# Antibody Fv variants against an archaeal bis(5'-nucleosyl)-tetraphosphatase

The target was bis(5'-nucleosyl)-tetraphosphatase [asymmetrical], from Archaea.

Target sequence: MPQEHSVGIILFNKDQYLLLRYVSGHWGYVKGNVEGNETPEETARRELKEETGITTVFFVKGFLESEGYFYKKEGNTVHKQVEYFLGETQETQVTLSKEHKDFAWLSYQEAINRLSFAAGKELLQKAEKFKKYQ

Starting Fv, with VH and VL each numbered sequentially: VH: QVQLVQSGAEVKKPGASVKVSCKASGYTSTDDAFHWVRQAPGQGLEWMGYIYISSGETSYHQNFKDRVTMTRDTSISTAYMELSRLRSDDTAVYYCARSLEDFQVPNLFVIWGQGTTVTVSS VL: DIVMSQSPSSLSASVGDRVTITCKSSQSIYDKDHRNDFLAWYQQKPGKSPKLLIYWADSRESGVPDRFSGSGSGTDFTLTISSLQPEDFATYYCQQYYYDPTFGQGTKLEIK

The predicted pose of the binder on its target:
Amino acid sequence: MPQEHSVGIILFNKDQYLLLRYVSGHWGYVKGNVEGNETPEETARRELKEETGITTVFFVKGFLESEGYFYKKEGNTVHKQVEYFLGETQETQVTLSKEHKDFAWLSYQEAINRLSFAAGKELLQKAEKFKKYQ
Amino acid sequence: QVQLVQSGAEVKKPGASVKVSCKASGYTSTDDAFHWVRQAPGQGLEWMGYIYISSGETSYHQNFKDRVTMTRDTSISTAYMELSRLRSDDTAVYYCARSLEDFQVPNLFVIWGQGTTVTVSS
Amino acid sequence: DIVMSQSPSSLSASVGDRVTITCKSSQSIYDKDHRNDFLAWYQQKPGKSPKLLIYWADSRESGVPDRFSGSGSGTDFTLTISSLQPEDFATYYCQQYYYDPTFGQGTKLEIK
């Protein structure tokens, strides 16, 4: 079964998390495919810049969580895995890419309610707990 | 095994409202959108909007936003579409439709309800 | 709204014929993250709900006969039925699902 690997960022500023609204209408995080021989951190920084314009991020050590899902392409089932960093930024201005139609900086509870998929909510719960006990 | 079961046919007069239900059976996920699509007699498919069951977030097509309300009851895995101020040209079959959560492609319609015929006549 | 233009609006054919239906989107529906075109084809028989045939432009849904095939990329897409069967007389719709959904106007395939 083919595997695809993407990297994402649960990004926060103080007590607020960044969510992006995809052009499909769903809310989620910054994420994208690993390209070339990038490390996961290199992918995360590139995708963050491409999708939001944000260039300054501090990755919180010890947090690396994942989600997985399946999709079909050319008659094959593909397993997609997305690994997430937890990142802090002081940059709150967002310039969206063509893939997104909205963004929001939200408190934990607001973000939990806004996220479209259960897997995203579970990731945020883990991030909030991890952040709190640093 | 996963099914969307809609409420029965409705006959309405102009100016009334109709509320159609769509119940998901065979699974308990509330994380995908329920979409509503209608089809007037002899016409094509027209997307009306969606509601995400877990968040309650909606998005309505411009043509319906002043008259449509989409709601849900998470305890029974049911979505509702209410269309108000009905006109004769609202006569149509109203479908609910969903994707599957595994694909995270919320706007692909893998599962369709059986349709609810709404007839608006004086 | 992304406009989906189907051609032809209707088509008469005989059992055994090869038929081709085209669909054009008003802008690209390719997503580089999924590396796919977000284009679906549905079949609808009178009095029935639509049925998904093809997604990602060229991937057959489970249980769909291999005589149905999809092709194309970017903005130009095609549904082909290689040898038409009696049960294939129906209306066919394309749909993009990258943005808020929009459908083609449909192609009615009738028996000659």

Every structure here was predicted, and each verdict on binding was computed from a modelled interface rather than measured.

Mutant 1. VL R35G removed the side chain of a CDR-L1 arginine whose backbone hydrogen-bonded to target K73. The mutation was predicted to be tolerated, and the starting design remained the parent sequence. Glycine only grazed target K73, which suggested that neither the hydrogen bond nor the arginine side chain contributed much in this setting.

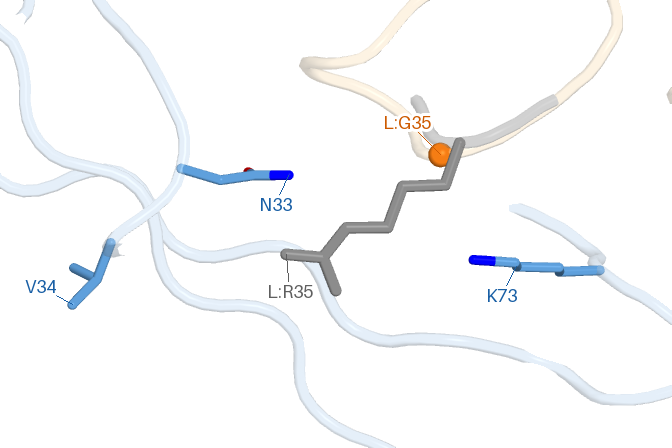
VL R35G beside target N33, V34 and K73, with the old side chain in gray, the new one in orange and target residues in blue. In every panel, a dashed line is a polar contact in that particular model; a bond that most other predictions lack is treated as absent in the text.

Mutant 2. VL Y98F took the hydroxyl off a CDR-L3 tyrosine that lay against target V23 and shared a backbone hydrogen bond with target S24. The predicted effect was negative, so tyrosine stayed. Phenylalanine kept both contacts, but VL D33 lost its salt bridges to target K31 and K80 and sat near the like-charged target E99, while VH P106 came away from target H26. The cost probably lay in these shifts elsewhere.

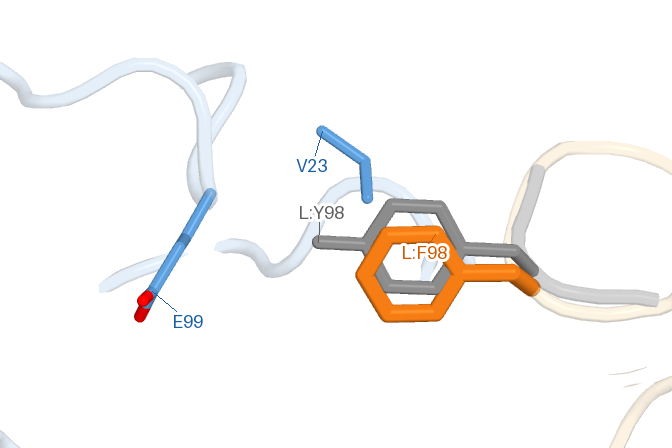
VL Y98F with target V23 and E99.

Mutant 3. VL D31K reversed the charge of a CDR-L1 aspartate lying close to another acid, target E99. It was predicted to weaken binding greatly and was dropped. Although lysine might have been expected to turn repulsion into attraction, the complex could not be modelled reliably, leaving no contacts to explain the result. The aspartate may have helped to shape its loop.

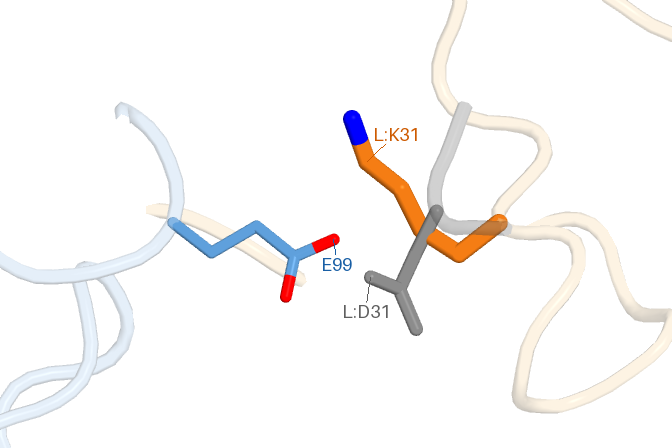
VL D31K with target E99.

Mutant 4. VH Q104M replaced a CDR-H3 glutamine that rested on target Y69 and F117. The modelled interface deteriorated, and the parent sequence stood. Methionine reached the same two rings, but VL D33 again exchanged its salt bridges for proximity to target E99, and VL W56 lost its packing against target K72. The polar amide may have helped to seat the loop in a way that a nonpolar side chain could not.

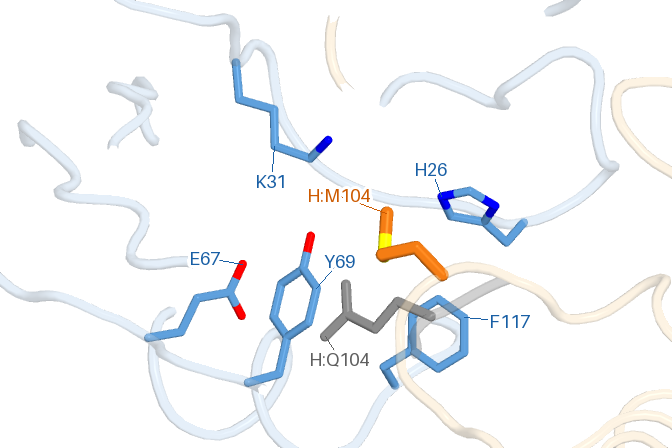
VH Q104M among target H26, K31, E67, Y69 and F117.

Mutant 5. VH D102G was combined with VL W56I. The CDR-H3 aspartate had made glancing contact with target Y69 and F70, and the CDR-L2 tryptophan had lain against target Y71 and K72. The pair was predicted to be severely damaging and was not kept. No dependable binding arrangement emerged. Glycine could have loosened CDR-H3, and isoleucine offered less packing surface, but their effects could not be separated.

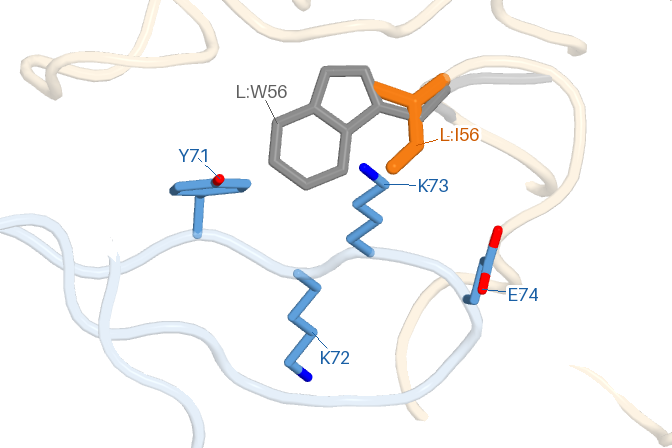
VL W56I, with the mutant laid onto the earlier design's pose, beside target Y71, K72, K73 and E74.

Mutant 6. VL Y99P put proline in place of a CDR-L3 tyrosine that leaned on target V23. The predicted effect was strongly negative, and the mutation was discarded. The Fv could not be placed on the target with confidence. Proline restricts the backbone and lacks an amide hydrogen, so it may have distorted the loop as well as removing an aromatic contact.

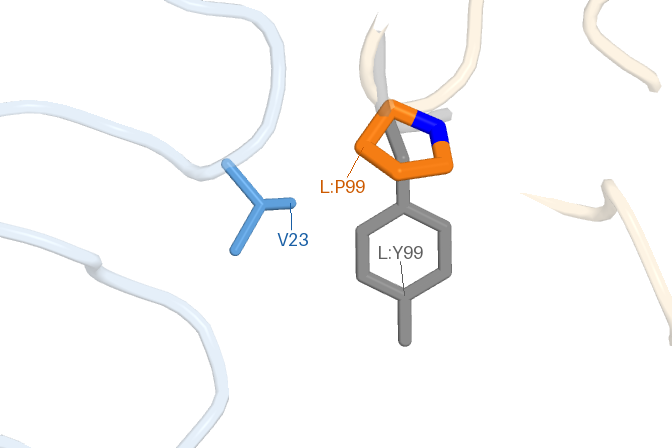
VL Y99P with target V23.

Mutant 7. VH F103I and VL D31Q changed a CDR-H3 phenylalanine that brushed target Y69 and the CDR-L1 aspartate near target E99. Together they were predicted to weaken binding sharply, and neither was carried forward. The model was too uncertain to yield contacts. This result and mutant 3 both fitted a need for aspartate at VL 31, though here the loss of the aromatic ring could equally have been responsible.

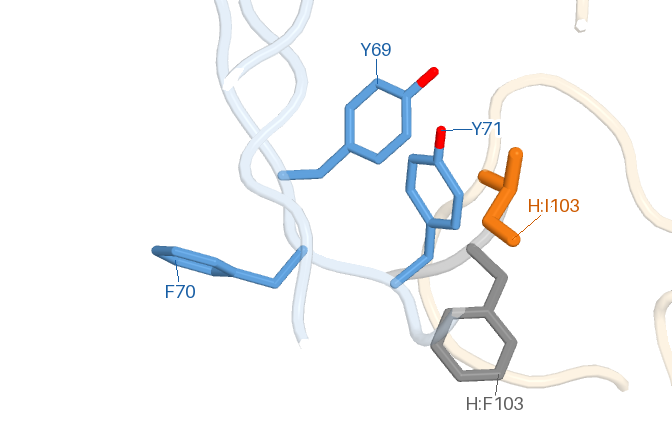
VH F103I with target Y69, F70 and Y71.

Mutant 8. VL W56E and VL Y99W altered the tryptophan against target Y71 and K72 and the tyrosine against target V23. The predicted effect was roughly neutral, leaving the parent sequence unchanged. VL E56 only skimmed target Y71, K72 and K73, while VL W99 still covered target V23. VL H34 also settled against target Y71, and VL D31 was no longer close to target E99. Either tryptophan was dispensable at VL 56 or these other changes made up for it.

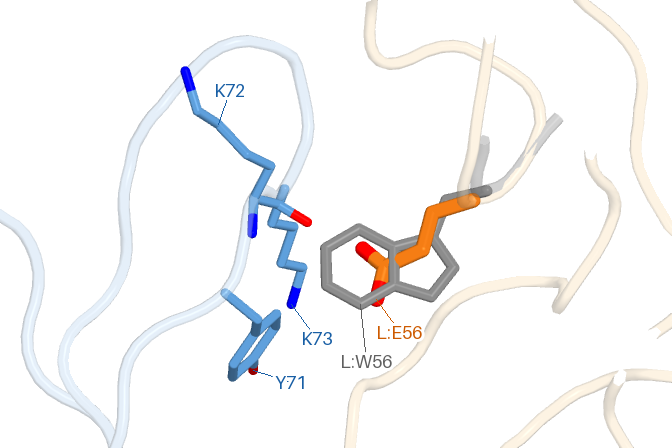
VL W56E with target Y71, K72 and K73.

Mutant 9. VL Y55E substituted an acid for a framework tyrosine that rested against target K72. The modelled interface improved, and this mutant became the parent sequence. Glutamate kept the packing and added a salt bridge to the lysine. Nearby, VL N36 hydrogen-bonded to the backbone of target K72, VL S59 pressed against that residue, and VL H34 met target Y71, although VL D33 lost its bridge to target K80. In this background, charge pairing plausibly drew VL closer to the target strand.

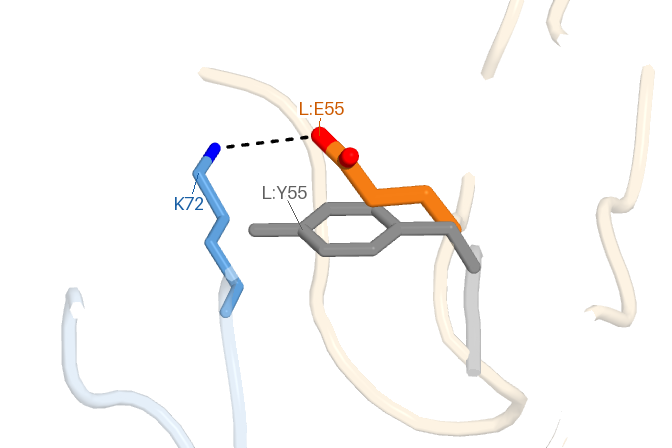
VL Y55E with target K72.

Mutant 10. VH Q104L placed a branched hydrophobic residue where glutamine had contacted target Y69 and F117. It was predicted to be highly damaging, so glutamine was retained. Leucine still touched both rings, and the loss of a salt bridge between VL E61 and target K72 hardly explained so large a decline. Taken with mutant 4, the result suggested that this position needed glutamine's polarity or shape despite its aromatic neighbours.

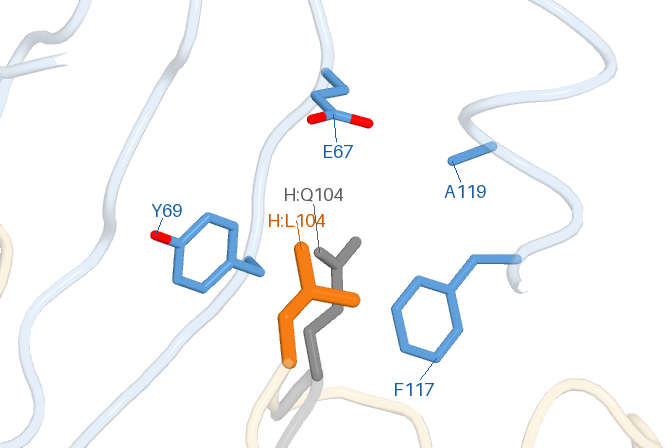
VH Q104L with target E67, Y69, F117 and A119.

Mutant 11. VL K32R and VL D33H changed adjacent CDR-L1 residues. The lysine had formed a salt bridge with target E50 and a backbone hydrogen bond to target N33. The aspartate had paired with target K31 and bonded through its backbone to target N33 and K80, while lying near target E99. The double mutation was predicted to strengthen binding, and both changes entered the parent sequence. With the backbone bonds intact, VL R32 bridged to target E47, E51 and E99, though it also approached the like-charged target R46. VL H33 lay against target E99 and hydrogen-bonded to it. The pair probably suited this acidic patch by supplying a broad guanidinium group and removing a negative charge, but neither mutation could be credited alone.

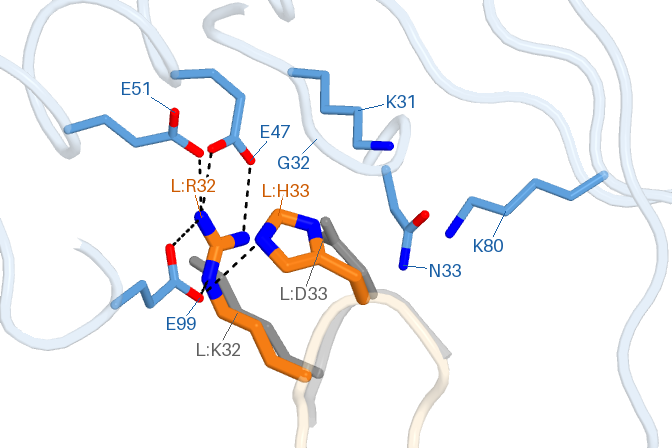
VL K32R and VL D33H among target K31, G32, N33, E47, E51, K80 and E99.

Mutant 12. VL H33K put a full positive charge in place of the histidine, which had engaged target E99 with its side chain and target N33 and K80 with its backbone. The predicted effect was negative, and histidine stayed. Lysine kept the backbone bonds, added a hydrogen bond to the backbone of target K31 and formed salt bridges with target E51 and E99, so the contacts did not account for the decline. It may have competed with VL R32 for the same acids.

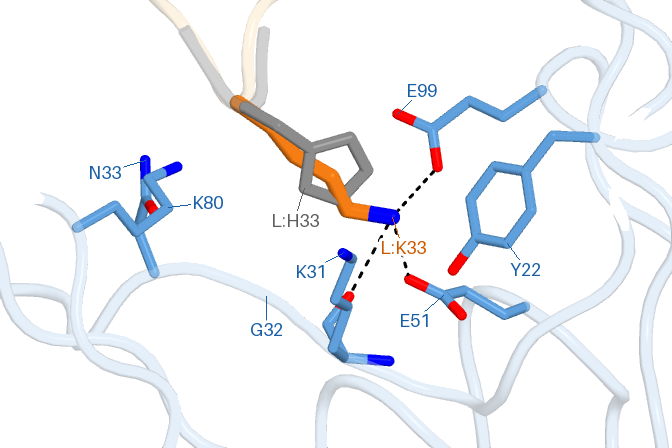
VL H33K among target Y22, K31, G32, N33, E51, K80 and E99.

Mutant 13. VH N107S shortened a CDR-H3 asparagine that hydrogen-bonded to the backbone of target S24, and VL R32N replaced the arginine paired with target E47, E51 and E99. The modelled interface deteriorated drastically, and both mutations were set aside. No trustworthy complex was obtained. A short, neutral residue at VL 32 could not have sustained those salt bridges, but a lost bond at VH 107 might also have mattered.

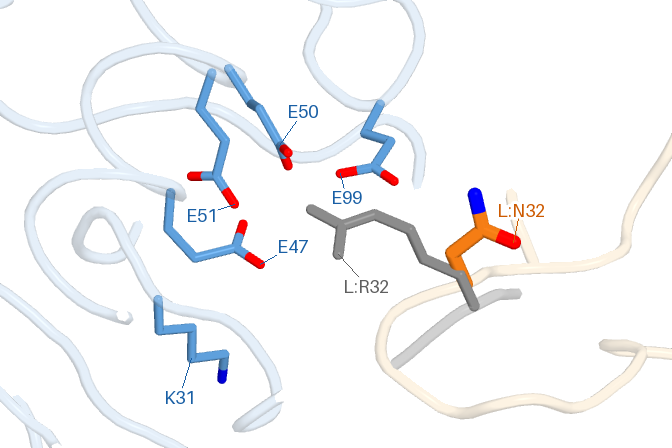
VL R32N with target K31, E47, E50, E51 and E99.

Mutant 14. VL R32Y exchanged the same salt-bridging arginine for an aromatic residue, while VL S59Q lengthened a CDR-L2 serine that touched target K72. The combination was predicted to weaken binding and was not adopted. VL Y32 retained only the backbone bond to target N33. VL Q59 stayed against target K72 and gained a hydrogen bond to the backbone of target G75. The missing salt bridges were the likelier cause, although neither mutation was tested alone.

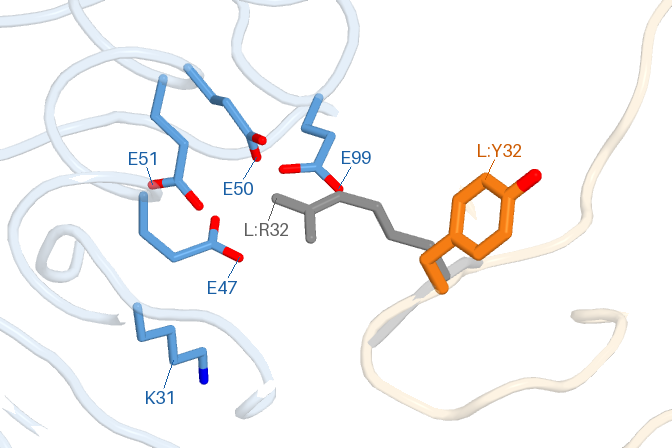
VL R32Y with target K31, E47, E50, E51 and E99.

Mutant 15. VL E55Y restored the starting tyrosine, removing the glutamate that lay against target K72 and formed a salt bridge with it. The reversion was predicted to be advantageous and was taken into the parent sequence. Tyrosine scarcely reached target K72, but VL R32 gained a hydrogen bond to the backbone of target K31, and VL R35 settled onto target E4 and Y71. The opposite mutation had been favored in mutant 9, so the preference at VL 55 apparently depended on CDR-L1. With VL R32 and H33 present, releasing the salt bridge may have let that loop seat better.

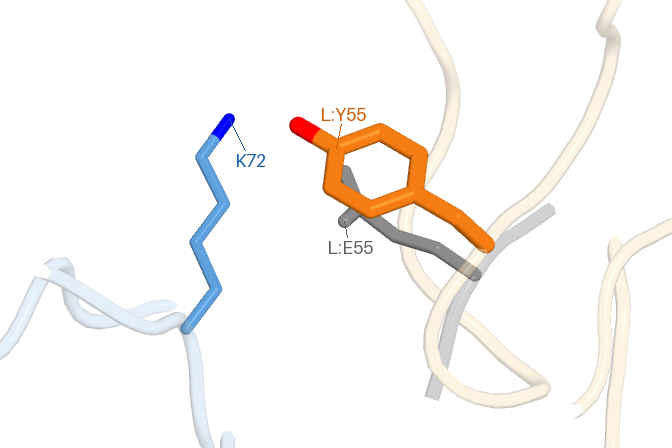
VL E55Y with target K72.

Mutant 16. VH D102N neutralized the CDR-H3 aspartate, which by now shared a backbone hydrogen bond with target F70. The mutation was predicted to be tolerated, and the parent sequence was left as it was. Asparagine preserved the bond and added packing against target F70. Since the bond joined two backbones, the side-chain charge probably mattered little.

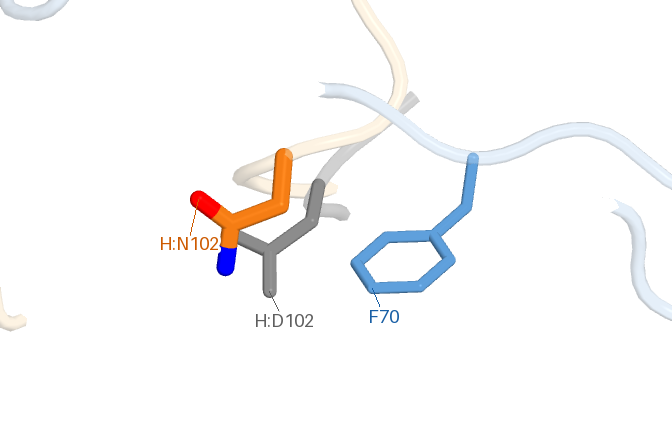
VH D102N with target F70.

Mutant 17. VH D31N and VL R35N each replaced a charged residue with an amide. The CDR-H1 aspartate had rested on target F117 and A118 and hydrogen-bonded to the latter's backbone. The arginine had lain against target E4 and Y71, with a salt bridge to the former and a backbone bond to target K73. Predicted binding was about the same, and neither mutation was kept. VH N31 merely brushed target F117, VL N35 held target Y71 and K73 but not E4, and VL R32 lost its backbone bond to target N33. The lost contacts appeared to be secondary ones.

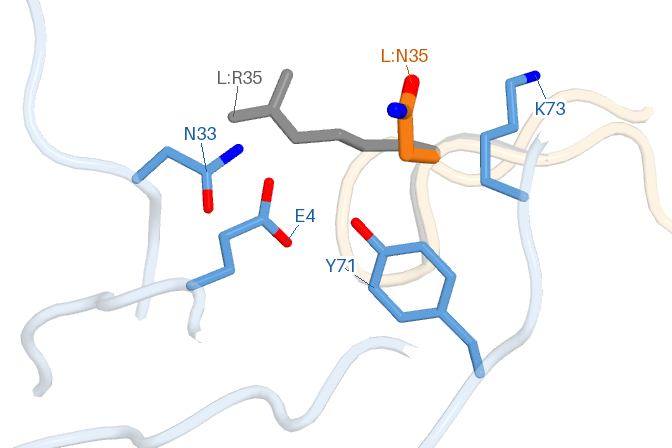
VL R35N with target E4, N33, Y71 and K73.

The best design overall was mutant 15. It differed from the start only by VL K32R and VL D33H, yet it was predicted to bind far better, with a confidently modelled interface.

Final sequence: VH: QVQLVQSGAEVKKPGASVKVSCKASGYTSTDDAFHWVRQAPGQGLEWMGYIYISSGETSYHQNFKDRVTMTRDTSISTAYMELSRLRSDDTAVYYCARSLEDFQVPNLFVIWGQGTTVTVSS VL: DIVMSQSPSSLSASVGDRVTITCKSSQSIYDRHHRNDFLAWYQQKPGKSPKLLIYWADSRESGVPDRFSGSGSGTDFTLTISSLQPEDFATYYCQQYYYDPTFGQGTKLEIK

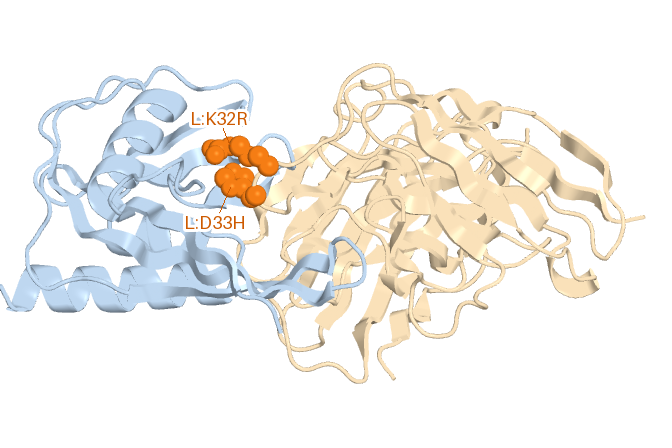
The whole final complex, with the target in pale blue, the binder in pale orange and the side chains that differ from the start as orange spheres.

Against this target, the predictions favored a CDR-L1 matched to the acidic patch of target E47, E51 and E99. That meant a long, positively charged arginine at VL 32 beside a histidine at VL 33, where lysine did less well. With that pair in place, tyrosine was preferred to glutamate at VL 55. In CDR-H3, they favored the polar glutamine at VH 104, which in the final model lay on target Y69 and F117 and hydrogen-bonded to target E67. In CDR-L3, they favored aromatic residues against target V23: tyrosine at VL 98, and tyrosine or possibly tryptophan at VL 99.

The final model also placed VH Y50 and E57 at target R21, VH P106 on target H26 and F117, VH N107 at target S24, and VL D100 at target K101, though none of these was varied alone. There seemed to be more latitude at VL 35 and VH 31, and asparagine was tolerated at VH 102.

The predictions argued against methionine or leucine at VH 104, lysine at VL 31 or 33, phenylalanine at VL 98 and proline at VL 99. Both double mutants that gave up VL R32 also fared worse, as did VH D102G with VL W56I and VH F103I with VL D31Q. Placing an opposite charge near a target residue was not enough to improve predicted binding, and its value seemed to depend on how the surrounding loops fitted.